Scientist: How does a binder grip a surface that is crowded with carboxylates yet has exposed nonpolar side chains among them? That is the problem at this largely helical site on a UspA domain-containing protein from Halobacteria.

The target is: MPRALVAIEDTDRDRDVLQRARTFAIGADIDLVVVALATPDEYEEVERTLDEIGRAEHTSYDEDAILEGLFGDVDDLAHEVLGDAVDYELRPVVADTSNQATSIVDIAQNTDCDHVFLAGVRRSPTKKAIFGDRAQQVILEFEGYVTVSMGR

The starting 70-residue minibinder is: GKEEIRAEIKYLNGRILSEHIKVYNAMKAVLASDKYSEETKEELVEALEEYFKEFKSPLDKEIEELEELL

The two are predicted to dock like this:
Amino acid sequence: MPRALVAIEDTDRDRDVLQRARTFAIGADIDLVVVALATPDEYEEVERTLDEIGRAEHTSYDEDAILEGLFGDVDDLAHEVLGDAVDYELRPVVADTSNQATSIVDIAQNTDCDHVFLAGVRRSPTKKAIFGDRAQQVILEFEGYVTVSMGR
Amino acid sequence: GKEEIRAEIKYLNGRILSEHIKVYNAMKAVLASDKYSEETKEELVEALEEYFKEFKSPLDKEIEELEELL
Repeated sequence: MPRALVAIEDTDRDRDVLQRARTFAIGADIDLVVVALATPDEYEEVERTLDEIGRAEHTSYDEDAILEGLFGDVDDLAHEVLGDAVDYELRPVVADTSNQATSIVDIAQNTDCDHVFLAGVRRSPTKKAIFGDRAQQVILEFEGYVTVSMGR
Repeated sequence: GKEEIRAEIKYLNGRILSEHIKVYNAMKAVLASDKYSEETKEELVEALEEYFKEFKSPLDKEIEELEELL
């Protein structure tokens, strides 16, 4: 029973690709794997903020709380867009930008996905690929279908 | 089922925590700004605190109700 993966980094930018994945999942009668992406710098920023809050309130936060805080917006977006229509699981990923494509492909393989949805980079002022490094690497490495949202 | 209830509780707690971080950062930005008088800073911080209380209260109630189903 194949699933589809949708990668979400920026909830404003990536709402459209999530909605496309929702439409596909409904039509195919499949579940989604929502991969939420952030960098170690973003993780450390949230960790620092929670340390400050915890000192003021005499409490401490573990890694699960940091991840919940870091990915709350993606969780809200998935709940809003998919909640009643599509069953999904959310997989948090904290990785440098250069390693995120590998994480996407690995998760897709380990969760039996045959389709990956993600945003690309529309414009390239260079002679290089116009999809962006992450999308290009997923296209090259993933054995399955890839949908790249190129925005306007 | 109980698994779905636990997942919803976790989601609601995550919403509360994420909003707390945003409100805390907003209060820090207000206090660090040179755009506002001290009186205005106090008013803005109080408004942010009241906003968070109003945001959190119904979610806490929903969490309590869900916990009773476990």

Colleague: Every structure and binding effect here is inferred by computation, not observed. The binder uses its first helix, setting L17, I21 and Y24 against a target patch around T49, L50, I53 and Y61, while R15, K22 and K28 pair with target acids. Residues we mention below position 30 are the binder's; the rest are the target's.

Scientist: Would S18D with Y24F bind any differently from the starting design, our template?

Colleague: Yes, far more weakly, the prediction says, with no reliable placement. S18 sits at the fringe of the target's G69, G72 and D73, where aspartate may be repelled, and phenylalanine cannot make Y24's hydrogen bond to E52. Either edit could be responsible.

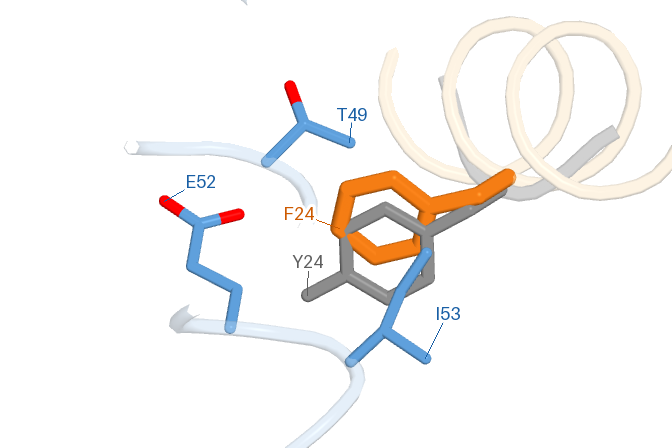
Y24F laid onto the earlier pose near T49, E52 and I53, with the old side chain gray, the new one orange and target residues blue. Only one of the repeated predictions is pictured each time, with dashes for its possible hydrogen bonds; only those that persist from model to model count as bonds in the text.

Scientist: What is the impact of I21V?

Colleague: Predicted strength is essentially unaffected, so the template stands. Valine keeps isoleucine's contacts with the target's T49 and L50 but loses G69. New hydrogen bonds, from S18 to G69's backbone and N25 to T49, may compensate.

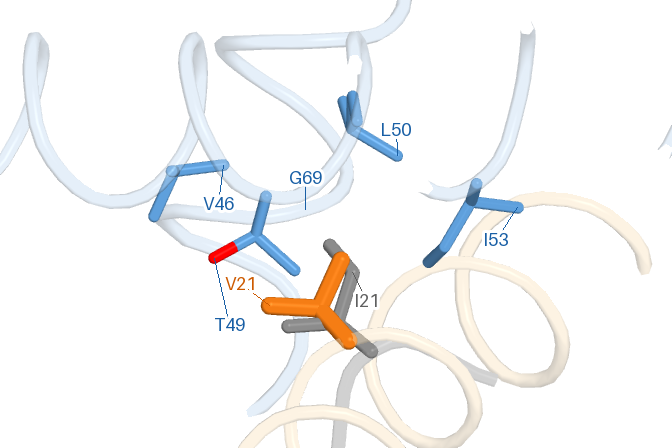
I21V near the target's T49, L50 and G69.

Scientist: K10M: keep or toss?

Colleague: Toss; modelled binding worsens. Lysine lies against the target's E68, which methionine only grazes. A positive charge probably suits this acidic neighborhood better.

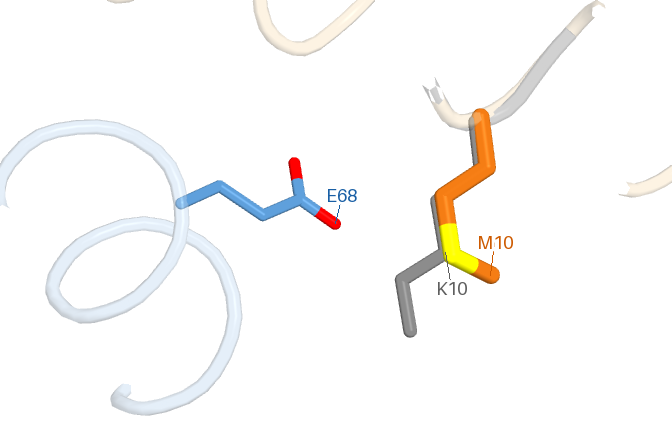
K10M beside the target's E68.

Scientist: Would I regret ordering K10Q with L17F?

Colleague: Probably; predicted binding is far worse, and the binder's position becomes uncertain. Glutamine removes the charge beside E68, and phenylalanine may crowd leucine's place among the target's L50, Y61 and A65. Their effects cannot be separated.

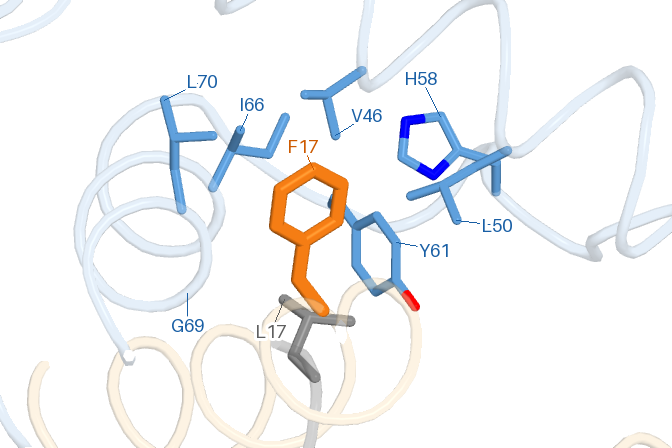
L17F among the target's L50, Y61 and I66.

Scientist: Does R15T change binding?

Colleague: Yes, it is predicted to be far weaker, with no dependable pose. Arginine's salt bridge to the target's D76 goes, and beta-branched threonine also sits poorly in helices. The contacts don't establish the cause.

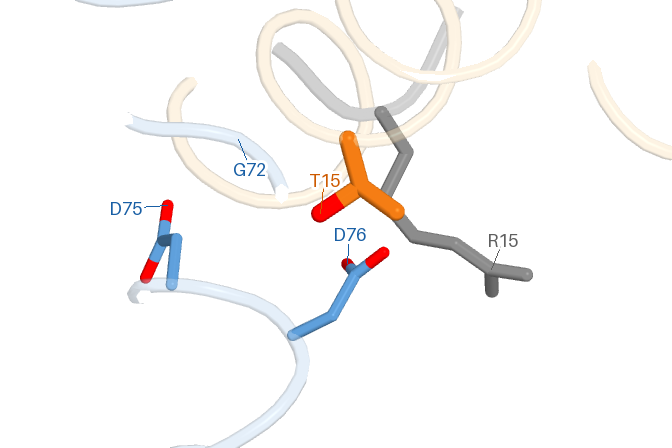
R15T laid onto the earlier pose near the target's G72, D75 and D76.

Scientist: What does Y24W do to binding strength?

Colleague: Predicted strength increases, making this mutant the template. Like tyrosine, tryptophan covers the target's T49, E52 and I53 and donates a hydrogen bond to E52. Its larger ring also reaches A56, plausibly burying more nonpolar surface.

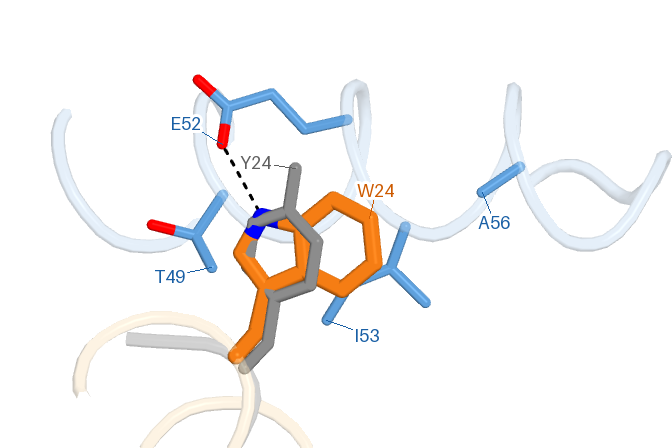
Y24W beside the target's T49, E52, I53 and A56.

Scientist: Keep or toss N13R with W24F?

Colleague: Toss; computed binding worsens. N13 only brushes the target's E68, and arginine finds no lasting partner. Phenylalanine gives up A56 and the hydrogen bond to E52, a plausible cause, though the pair doesn't isolate it.

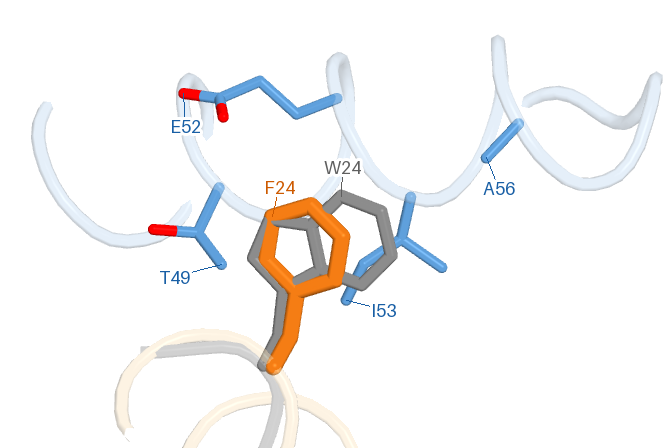
W24F beside the target's T49, E52, I53 and A56.

Scientist: Is H20K with N25Q an order I'd regret?

Colleague: No, predicted binding improves, and both enter the template. Lysine retains histidine's contact with the target's I53, adding a salt bridge to E57 and a hydrogen bond to Y61. Glutamine rests against T49 and hydrogen-bonds to it, where the shorter asparagine hardly reaches. K10 loses E68 and L17 loses G69, but the gains seem to outweigh that. Neither edit gets sole credit.

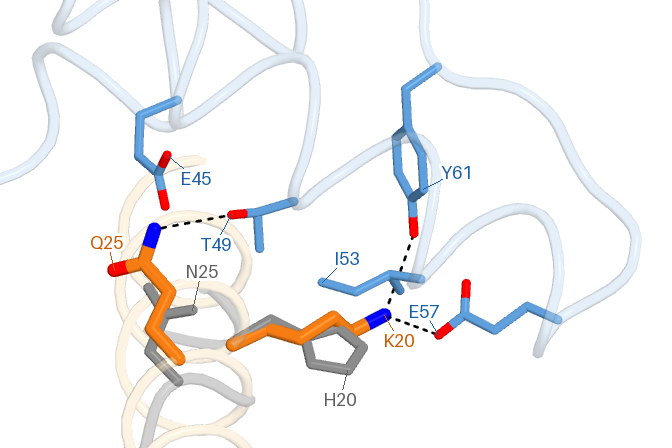
H20K and N25Q near the target's T49, I53, E57 and Y61.

Scientist: Would K28R bind any differently from the template?

Colleague: Essentially no differently in the model, so lysine stays. Both pair with the target's E52. Arginine adds a salt bridge to E45 but approaches the positive R48, which may cancel the gain.

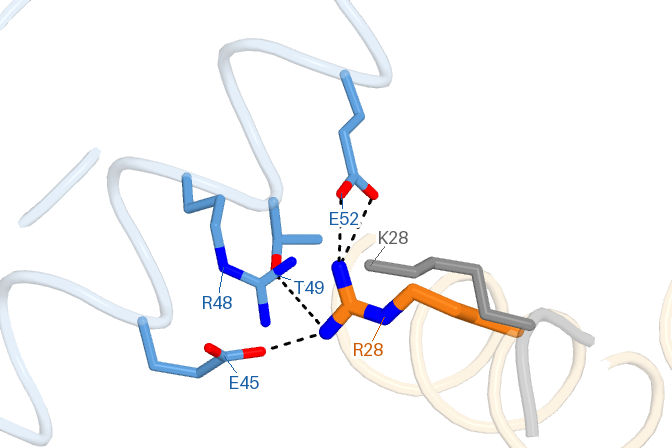
K28R near the target's E45, R48 and E52.

Scientist: How does S18R affect binding?

Colleague: Predicted strength increases, and the template takes it. Serine hydrogen-bonds to the backbone of the target's G69. Arginine instead lies along E68 and G72 and forms salt bridges with E68, D73 and D76, its broad charged tip apparently suiting that cluster. L17 gains contact with E68, while E8 releases H79 and Y11 loses its D75 contact and D76 hydrogen bond.

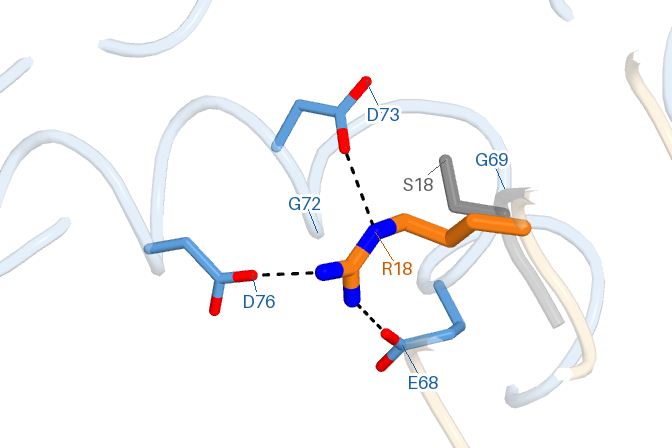
S18R among the target's E68, G72, D73 and D76.

Scientist: And R18K, keep or toss?

Colleague: Toss; expected binding worsens. Lysine preserves the packing and the salt bridges to the target's D73 and D76, but not the one to E68. Its compact amino group presumably cannot span the cluster as guanidinium does.

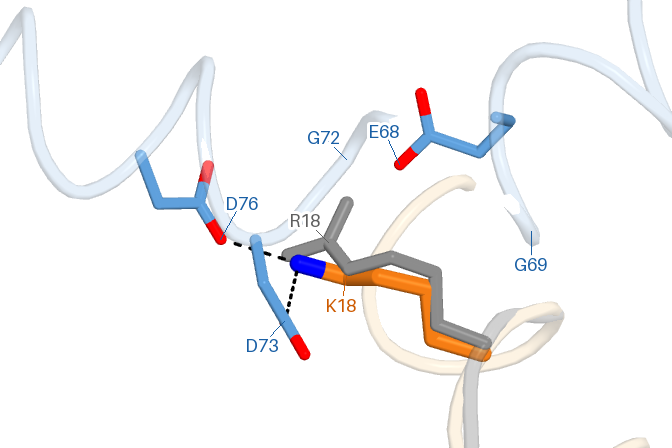
R18K among the target's E68, G72, D73 and D76.

Scientist: Would I regret R18K combined with K22E?

Colleague: Probably; predicted binding gets far worse. K18 now pairs only with the target's D73, and position 22 trades its salt bridge to D73 for a like-charge encounter. Y11, L17 and I21 gain contacts, while K20 and Q25 lose packing. Since R18K alone costs less, the charge reversal likely deepens the loss.

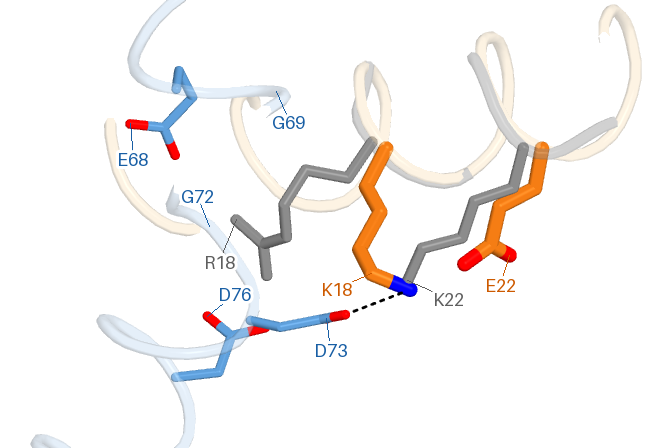
R18K and K22E near the target's E68, D73 and D76.

Scientist: Does L17M with K22R bind differently?

Colleague: Yes, more weakly, by prediction. Arginine keeps lysine's salt bridge to the target's D73, but methionine holds only Y61, where leucine also meets A65 and E68. Lost packing may explain it, though neither edit is isolated.

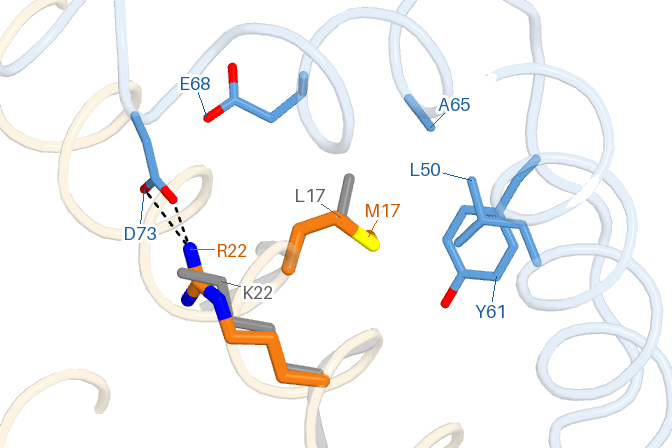
L17M and K22R near the target's Y61, A65, E68 and D73.

Scientist: What is the effect of R15M?

Colleague: Computed strength is about unchanged, so arginine remains. In this template, R15 merely skims the target's E68 and D76, and methionine skims E68. With R18 now engaging D76, the charge at 15 may be dispensable. Methionine also suits a helix better than threonine does.

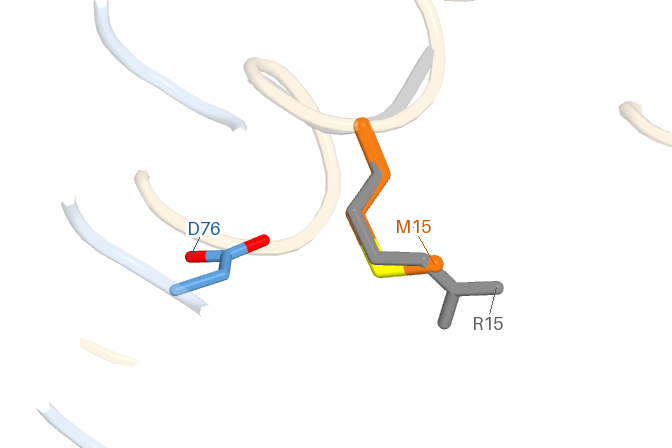
R15M near the target's D76.

Scientist: L17M with R18A: keep or toss?

Colleague: Toss; modelled binding is far worse. Methionine this time keeps leucine's contacts and adds the target's L50 and G69, while E8 and Y11 regain theirs. Alanine, however, touches only G72. Losing arginine's salt bridges is the likelier cause, although both edits could contribute.

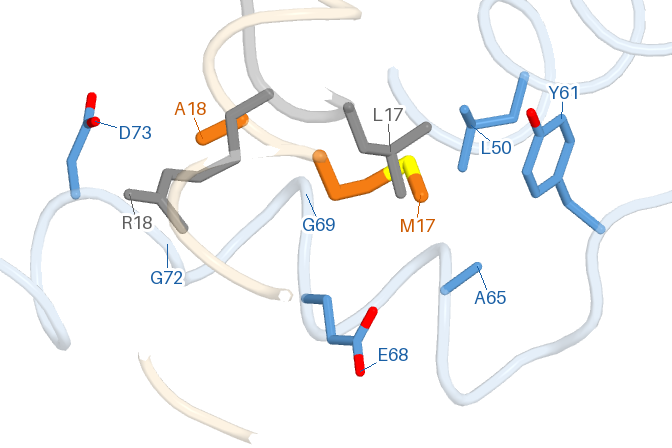
L17M and R18A near the target's L50, Y61, E68, G72 and D73.

Scientist: Might I regret I21F?

Colleague: Probably; binding is predicted to be far worse. Isoleucine nestles against the target's T49 and L50. Phenylalanine keeps T49 but exchanges L50 for V46, and Q25 gains a hydrogen bond to E45. As valine is tolerated earlier, the ring is probably too bulky here.

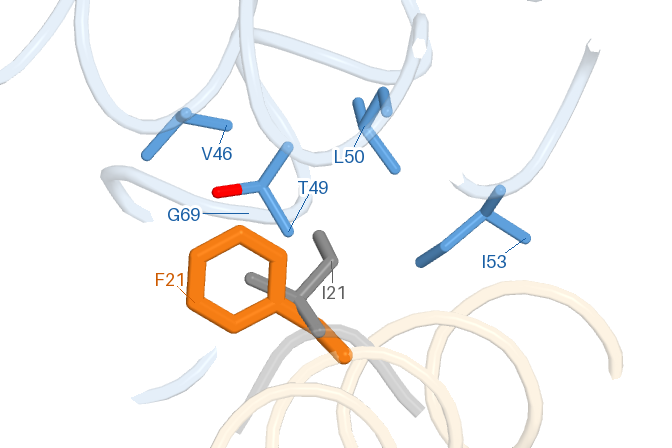
I21F near the target's V46, T49 and L50.

Scientist: Would Q25E make any difference?

Colleague: Essentially none is predicted, so glutamine stays. Glutamate preserves the packing and hydrogen bond with the target's T49, and its nearness to the like-charged E52 has little apparent cost.

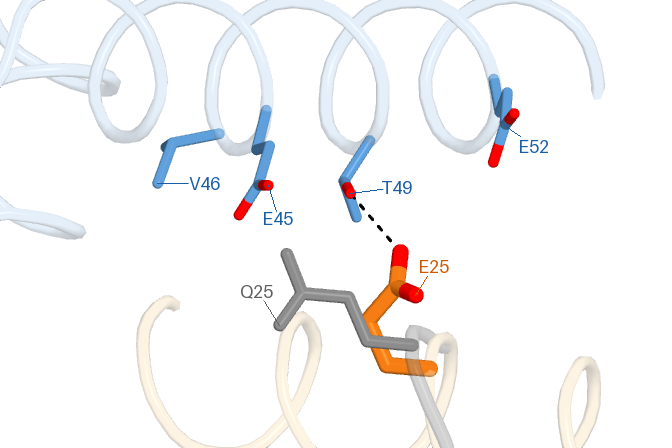
Q25E near the target's T49 and E52.

Scientist: Which design is best overall?

Colleague: The one carrying S18R, H20K, Y24W and N25Q, with a confidently modelled interface and far better predicted binding than the start.

Its sequence is: GKEEIRAEIKYLNGRILREKIKVWQAMKAVLASDKYSEETKEELVEALEEYFKEFKSPLDKEIEELEELL

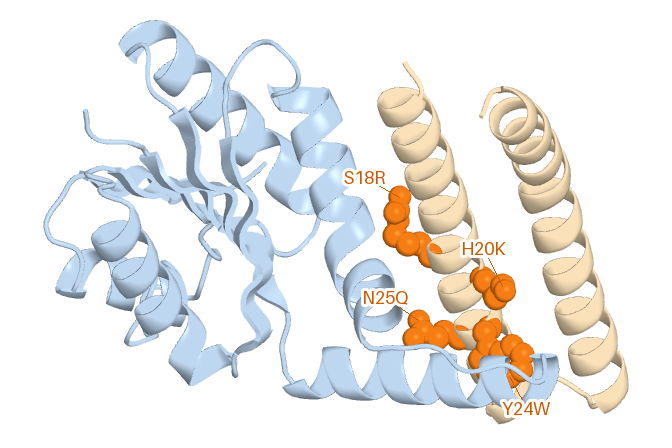
The final complex, with the target pale blue, the binder pale orange and side chains that differ from the start as orange spheres.

Scientist: So what does this target want from a binder?

Colleague: The predictions favor a helix with fitted nonpolar contacts flanked by positive charges. They favor leucine at 17 against the target's Y61 and A65, a branched aliphatic residue at 21 against T49 and L50, and tryptophan at 24, reaching A56 while hydrogen-bonding to E52. Arginine is preferred at 18, spanning E68, D73 and D76. Lysines at 20, 22 and 28 meet E57, D73 and E52, and glutamine or glutamate at 25 meets T49.

They disfavor a bulky ring at 21, a shorter side chain replacing R18, and acids facing D73. In the starting design, methionine at 10 and threonine at 15 also fare poorly. Extra salt bridges are not automatically gains: a positive charge seems most useful where it reaches target acids without approaching another positive charge.